Side-chain replacements in a minibinder against a Mesorhizobium DUF305 protein

The target was a DUF305 domain-containing protein from Mesorhizobium.

Target sequence: MIAAALGLAMVLSAPTFAQTNTGAMDHGSMPMGEMTGASKAYMDAMQKMDDEMGAMKMTGKPGVDFAKMMIPHHQSAIDMAKAYLESDEKDPELVKLSNEIVAAQETEIAFLKAWLEKNDQ

Starting binder sequence: MDEDDKIFERMLKDFQLALRFIRLLADKGLDPEVVKRMYDKTMDQFAFMYDDYVEAKREKEKKS

Modelled complex:
Amino acid sequence: MIAAALGLAMVLSAPTFAQTNTGAMDHGSMPMGEMTGASKAYMDAMQKMDDEMGAMKMTGKPGVDFAKMMIPHHQSAIDMAKAYLESDEKDPELVKLSNEIVAAQETEIAFLKAWLEKNDQ
Amino acid sequence: MDEDDKIFERMLKDFQLALRFIRLLADKGLDPEVVKRMYDKTMDQFAFMYDDYVEAKREKEKKS
């Protein structure tokens, strides 16, 4: 009864893009062997997130473990959004969205940290 | 609306923002491999959050 029809169906369309044939072509993309600028920052943010999550010790308490894992995920989203804002590209929709992401995720991190202060025993 | 439902609503908003961000970057020509990695991480995060939400709801039903 989860309303499994909510936005998840739209997300399933995106896997098709990720699975679209490689085409063996390097059209319009940055060189795969070397990344600079915003692309490097996006990859670095994901690597930092993976490192932090891999180093975490899970308690076995579902709520505490959830909150601990959510913080690096939110920070990664902030890092990527800030990387876009620091880039030379100024697409109005991406600028607006990047600011929304930073604000929302910083609020969620503050909430999660406060919750952990009260509940991580 | 209880606290778990409020958290889930925020997770849905955050998830939708992330997907739009990735899609708009792809439209601007971001490297498809980077796009794929960002998408995969976003999906993993949502799956983790959703499982936690469902478990939290089940725990409250047991206490009532």
């Amino acid at each position: 009864m989860i309303a499994a029809a909510l936005g998840l169906a739209m997300v399933l369309s995106a896997p098709t893009f990720a699975q679209t044939n490689t085409g063996a072509m390097d059209h319009g993309s940055m060189p795969m062997g070397e990344m600079t600028g915003a692309s490097k920052a996006y990859m670095d943010a994901m690597q930092k997130m993976d490192d932090e999550m891999g180093a975490m010790k899970m308690t076995g308490k579902p709520g505490v473990d959830f909150a601990k894992m959510m913080i690096p995920h939110h920070q990664s989203a902030i890092d990527m959004a800030k990387a876009y804002l620091e880039s030379d590209e100024k697409d109005p929709e991406l600028v607006k969205l990047s600011n929304e992401i930073v604000a929302a995720q910083e609020t969620e991190i503050a909430f999660l940290k406060a919750w952990l202060e009260k509940n991580d025993q | 609306m209880d606290e778990d439902d409020k958290i889930f609503e925020r997770m849905l908003k955050d998830f939708q923002l992330a997907l739009r961000f990735i899609r708009l970057l792809a439209d601007k020509g971001l490297d498809p491999e980077v796009v794929k990695r960002m998408y995969d991480k976003t999906m993993d995060q949502f799956a983790f959050m959703y499982d936690d939400y469902v478990e939290a709801k089940r725990e409250k039903e047991k206490k009532s």

All structures and changes in binding described here were predicted computationally, and none was observed experimentally.

In the first round, predicted binding of the R10L/D14N/F21N/D31K variant fell far below that of the starting design. No reliable complex was obtained. Binder R10 had formed a salt bridge with target E108, D14 had hydrogen-bonded to target Q105, and F21 had nestled among target M80, A81, Y84, L94, L97 and I101, whereas D31 was peripheral. Putting a small polar amide in that hydrophobic pocket was a plausible cause, though not separable here.

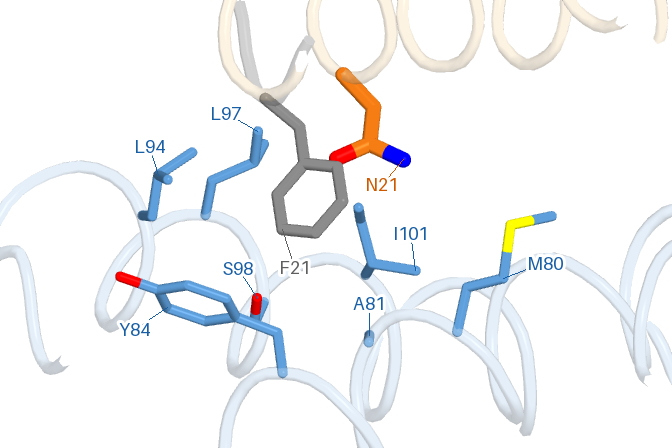
F21N beside target M80, Y84, L94, L97 and I101, with the old side chain gray, the new one orange and target residues blue. These views use one predicted model apiece and draw its polar contacts as dashes; the text counts only contacts that most of the models share.

The predicted effect of L17N/L19Q/F46L/D52E was to reduce binding. The binder shifted, and its Q19 and L46 reached target V11. On the first helix, N17 kept target L97 but lost I101, while on the second, E52 lay near the like-charged target D65. Lost hydrophobic contact and repulsion may both have contributed.

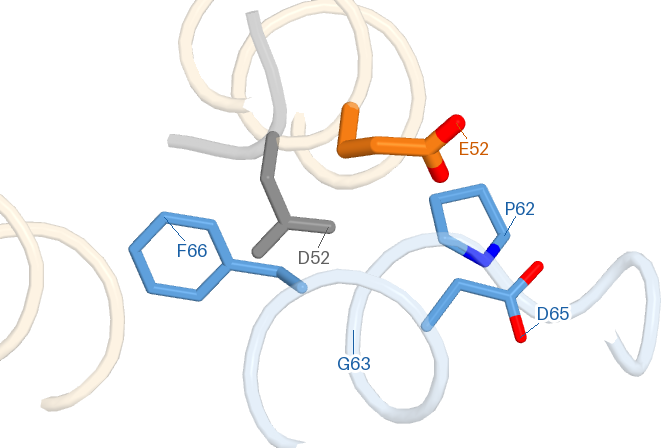
D52E with target P62, G63, D65 and F66.

According to the model, F48E probably lowered affinity. The phenylalanine on the binder's second helix had rested against target F66 and M69, but glutamate only grazed M53 and M69, and the binder moved. A charged group apparently could not replace a ring on this nonpolar surface.

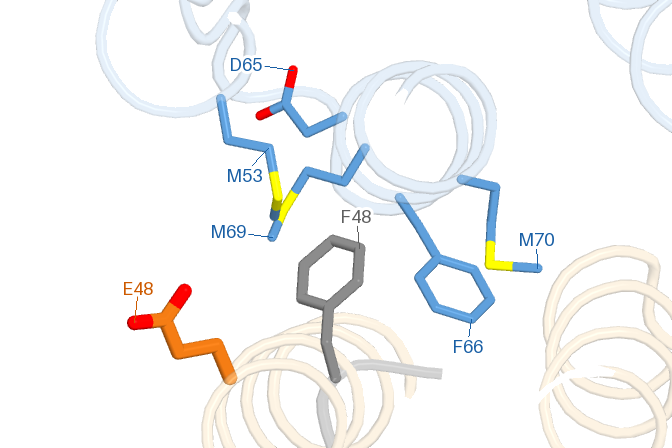
F48E with target F66, M69 and M70.

For M11N, the computed verdict was improved binding. The methionine on the first helix had touched target F66, whereas asparagine only brushed target E108. A small polar residue may have suited the nearby H74 and E108, but the contacts did not explain the gain. This variant became the current lead.

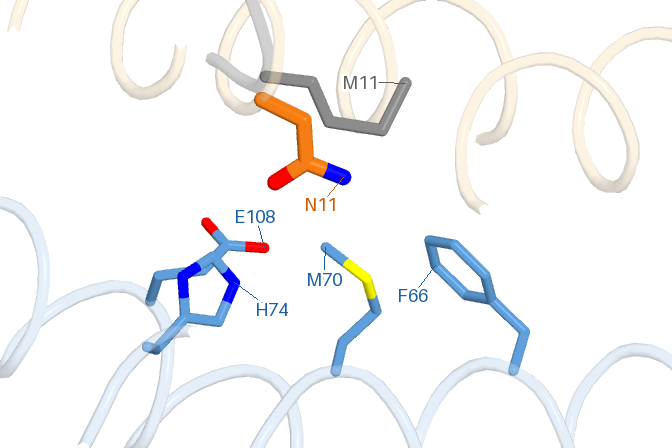
M11N with target F66, M70, H74 and E108.

With A18D/L30H, the binder was predicted to hold the target about as tightly as the current lead did. Binder D18 gained a hydrogen bond to target Q105, while H30, in the loop, traded leucine's contacts with target S39 and Y42 for a hydrogen bond to E89. Gains and losses may have cancelled, and neither replacement was kept.

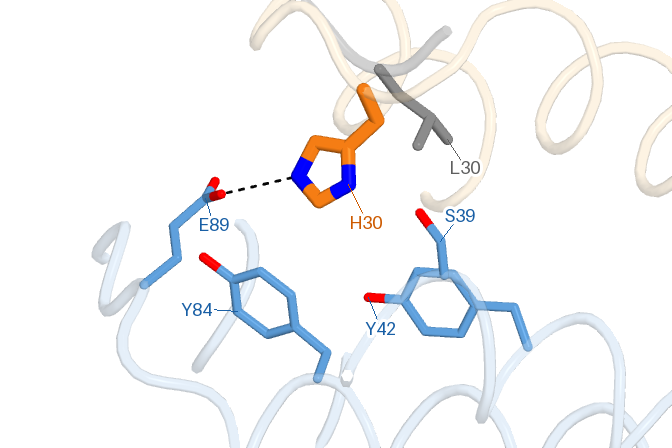
L30H with target S39, Y42, Y84 and E89.

The F48Y/D52E variant underperformed the current lead in predicted binding. Both new side chains still met target F66, but Y48 lost target M69. Either the added hydroxyl or the longer acid could have fitted this patch less well.

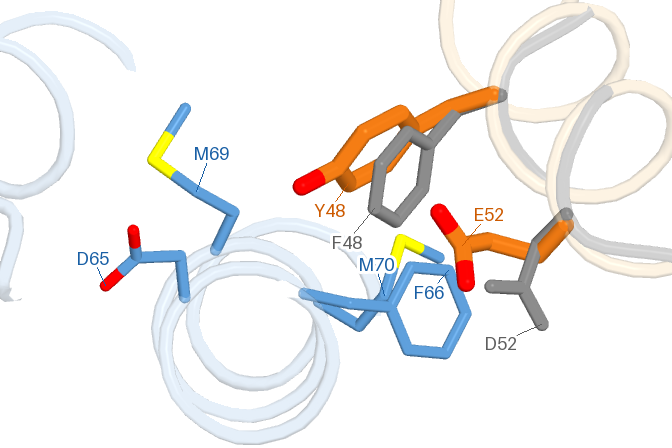
F48Y/D52E with target D65, F66, M69 and M70, the old binder laid onto the new pose.

The modelled effect of R20K/R37K/Q45A/D52L was weaker binding. Binder K37 preserved arginine's contacts with target M43 and M46, but K20 lacked the salt bridge to target E93, and A45 no longer reached M70. Although L52 added contacts with target P62 and D65, binder F48 lost F66 and M70, suggesting a less well seated second helix.

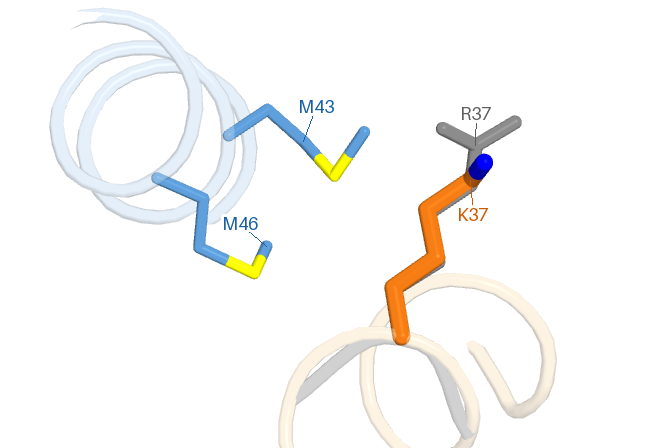
R37K with target M43 and M46, the old binder laid onto the new pose.

By the model's estimate, Q45A/D52L probably lowered affinity. Binder A45 again lost target M70, L52 lay against target D65 and F66, and F48 again lost F66 and M70. The two lysine replacements were therefore not needed for a decline.

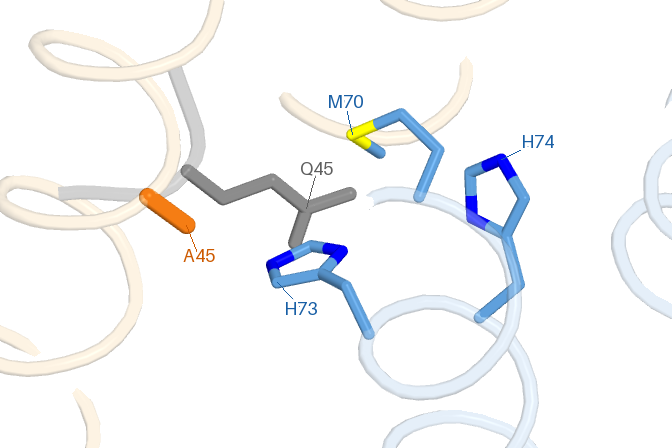
Q45A with target M70, H73 and H74.

The prediction for I7M/R20K/R37K/Q45A was reduced binding. Where binder I7 had skimmed target F111, methionine reached F66, F111 and W115. The other replaced positions kept their partners, including target E93, but binder M38 lost target Y42 and F48 lost M70. Q45A was common to this and the previous two rounds, making it a suspect, though an unproven one.

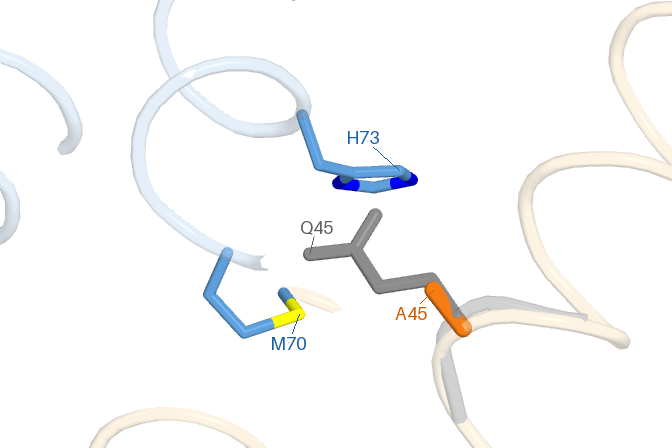
Q45A with target M70 and H73, the old binder laid onto the new pose.

With D14T/K28N/M38L/F48L, the binder was expected to bind far more loosely. The model found no dependable placement. The replacements affected binder D14's hydrogen bond to target Q105, K28's salt bridge to D91, M38's contacts with Y42, M46 and M80, and F48's with F66, M69 and M70. With both helices altered, no single cause could be assigned.

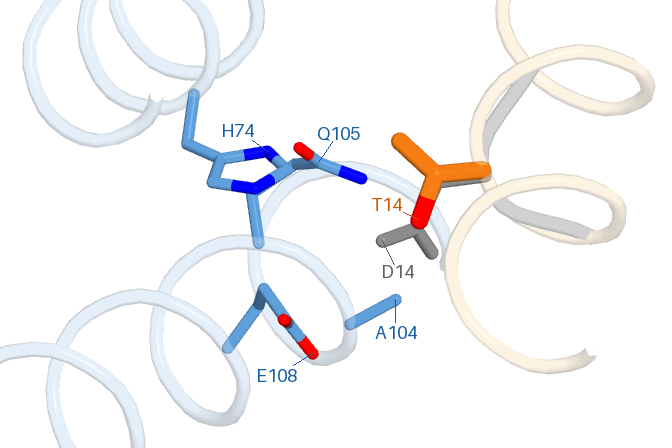
D14T with target H74, Q105 and E108, the variant laid onto the earlier design's pose.

Predicted binding of R20Y/L30I/D52T/E59L fell short of the current lead. Binder Y20 exchanged the salt bridge to target E93 for a hydrogen bond, and I30 kept target Y42 but lost S39. T52 still touched target F66, and L59 made no lasting contact. The lost charge pair was one possible cause.

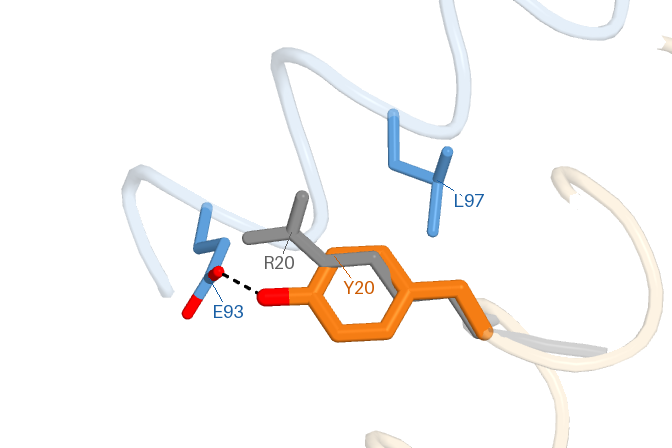
R20Y with target E93 and L97, the old binder laid onto the new pose.

The computed effect of I7M/A18D/Y39H/D44A was to improve binding. Binder M7 extended to target F66, L112 and W115, and D18 hydrogen-bonded to target H73 and Q105, where alanine had made no stable contact. H39 and A44 stayed clear of the target. A flexible hydrophobe among aromatic rings and a carboxylate beside polar partners offered likely explanations, although each had appeared earlier in a combination that brought no gain. All four replacements passed into the new current lead.

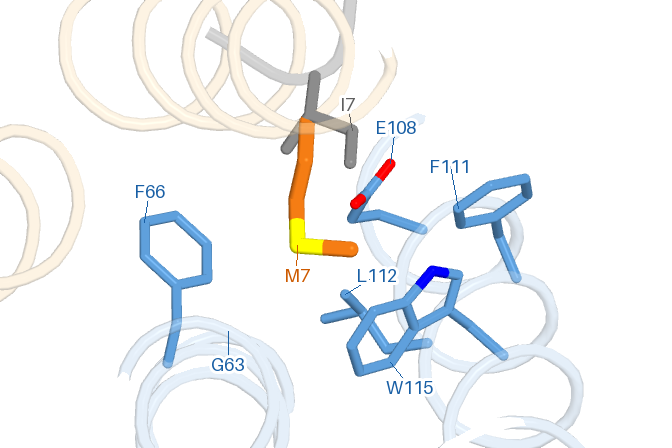
I7M with target F66, F111, L112 and W115.

The model indicated that D4L/R20E/F48A/A56M probably lowered affinity. Binder E20 placed an acid where arginine had paired with target E93, and A48 kept only M69, losing D65 and F66. L4 scarcely reached the target, and M56's contacts with target P62, G63 and F66 apparently did not compensate.

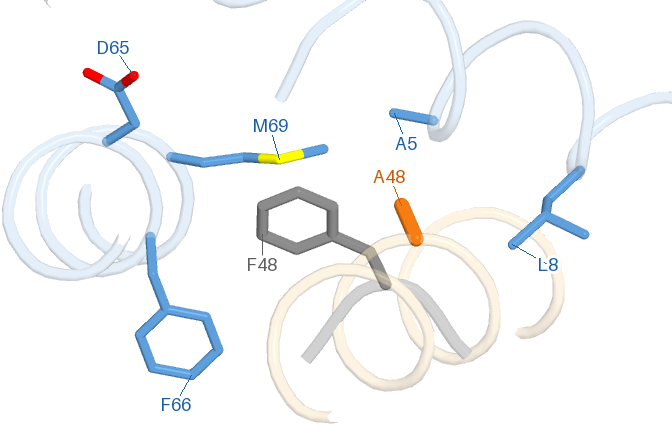
F48A with target D65, F66 and M69.

The computed verdict on L17Y/E33W/M38K/D52Y was greatly reduced binding. The binder shifted, with its Y17 additionally reaching target E100 and A104, and W33 meeting target S29 and M30. K38 brought a charge against target M46 and M80 and lost Y42, while Y52 lost the hydrogen bond to the target F66 backbone. Binder D18 also lost its bond to Q105, so the added bulk may have displaced better interactions.

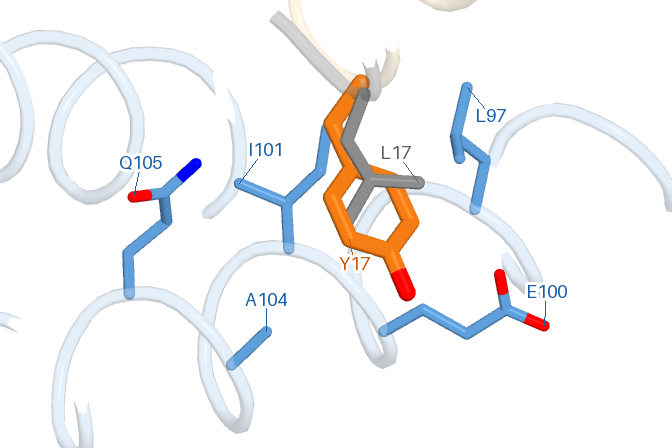
L17Y with target L97, E100, I101 and A104.

With N11Y/L24F/L30V/Q45E, the binder was predicted to bind much more loosely. In the current lead, binder N11 hydrogen-bonded to target H74 and E108, and tyrosine lost both bonds. F24 added target L97, but V30 lost Y42, and E45 gave up M70 and a hydrogen bond to the M69 backbone for one to H73. The lost polar pairings were plausible contributors.

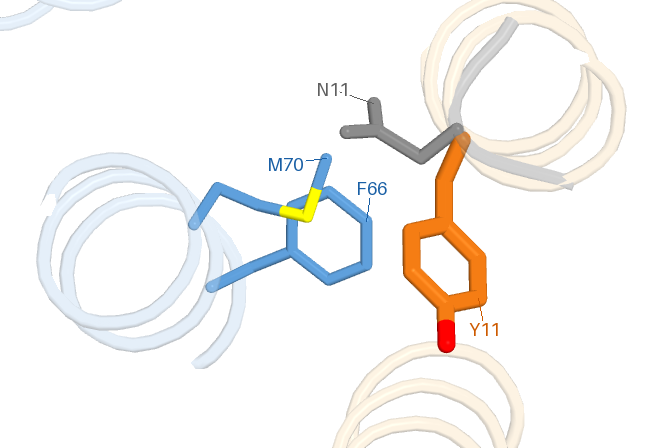
N11Y with target F66 and M70, the old binder laid onto the new pose.

The F21N variant greatly underperformed the current lead in predicted binding. No credible complex remained once the binder's ring was removed from the pocket formed by target M80, A81, Y84, L94, L97 and I101. Asparagine was presumably too small and polar to fill it, and this replacement could alone have accounted for the first round.

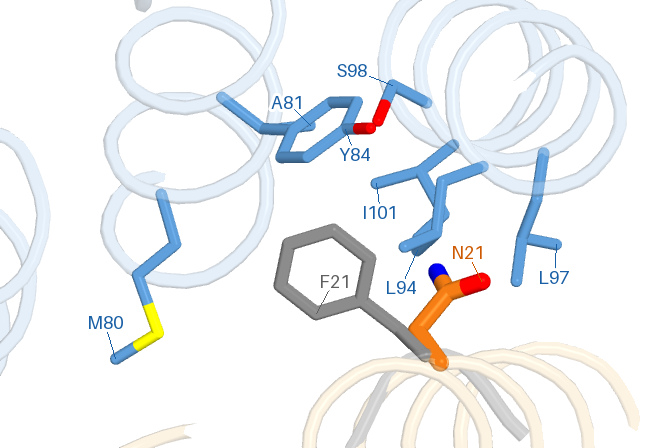
F21N with target M80, Y84, L94, L97 and I101, the variant laid onto the earlier design's pose.

The predicted effect of A47D was to reduce binding sharply. Neither alanine nor aspartate at this second-helix position touched the target consistently, yet binder M7 lost target L112 and N11 lost E108. The effect appeared indirect, and the contacts did not reveal its origin.

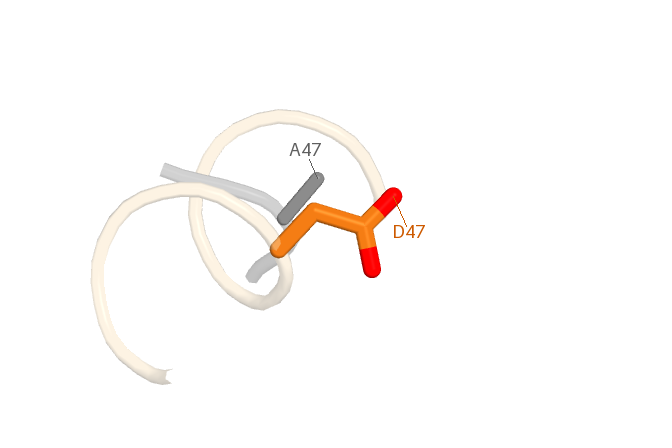
A47D, with no target residue close enough to be drawn.

According to the model, F15L/A47D probably raised affinity. Binder L15 settled against target H73, which phenylalanine had not steadily reached, while D47 remained out of contact. Binder D14 gained a backbone hydrogen bond with target Q105, and D52 one to the backbone of G63. Comparison with the preceding round showed that F15L more than offset the cost of A47D, perhaps by letting the helices sit better, though it was never tested without D47. The pair entered the current lead.

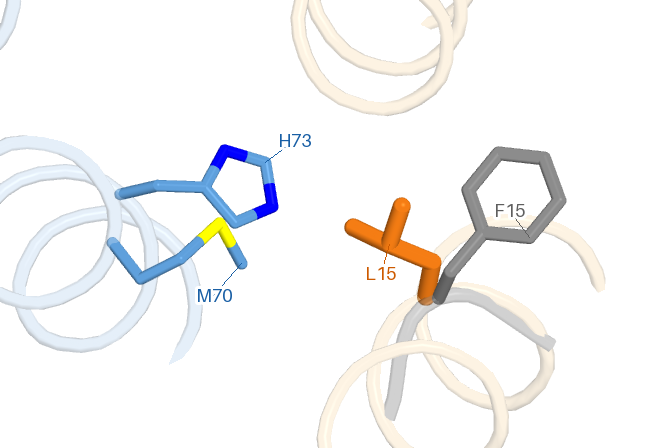
F15L with target M70 and H73.

For D52L, the predicted verdict was greatly reduced binding. The binder's aspartate had hydrogen-bonded to the backbone of target G63 and F66. Leucine touched P62, D65 and F66 but could not supply those bonds. A short carboxylate seemed to suit this junction of target loop and helix, consistent with the declines in combinations carrying glutamate, threonine or tyrosine here.

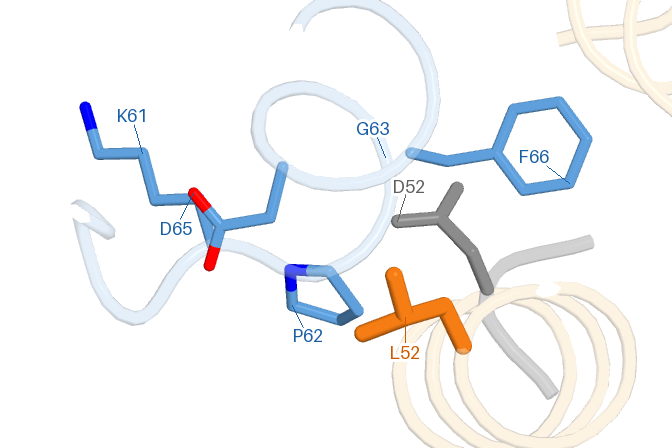
D52L with target P62, G63, D65 and F66.

The best design overall carried I7M/M11N/F15L/A18D/Y39H/D44A/A47D. It was predicted to bind far better than the starting design, with a confidently modelled interface.

Final binder sequence: MDEDDKMFERNLKDLQLDLRFIRLLADKGLDPEVVKRMHDKTMAQFDFMYDDYVEAKREKEKKS

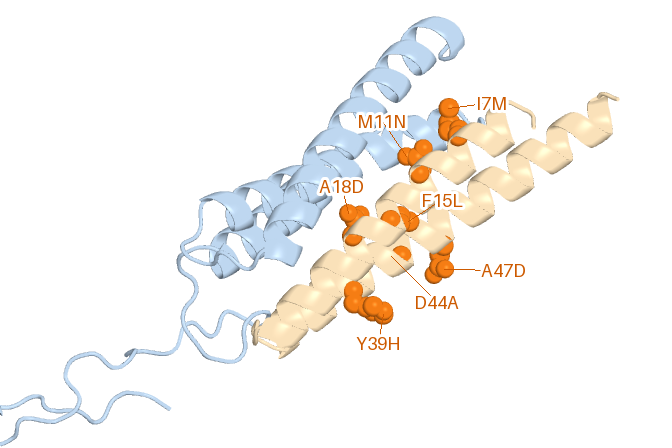
The final complex, with the target pale blue, the binder pale orange and side chains differing from the start as orange spheres.

Taken together, the predictions favored a binder with hydrophobic anchors on both helices. Single replacements supported phenylalanine at binder position 21, in the pocket around target M80, Y84 and I101, and at position 48, against target F66 and M69. Combined replacements suggested, less firmly, methionine at 7 near target W115, leucine at 17 beside L97 and I101, and methionine at 38 beside M46 and M80. Leucine at 15, against target H73, was preferred when D47 was present.

Between and around these anchors, the predictions favored compact polar residues: binder N11 facing target H74 and E108, D18 facing H73 and Q105, and D52 meeting the backbone of G63 and F66. The best design also retained binder Q45 near target M69 and M70, and salt bridges from R10, K28 and K41 to target E108, D91 and D50, although their individual worth was untested. The changes to avoid were a small polar residue at 21, an acid at 48, a hydrophobe in place of D52, and A47D without F15L.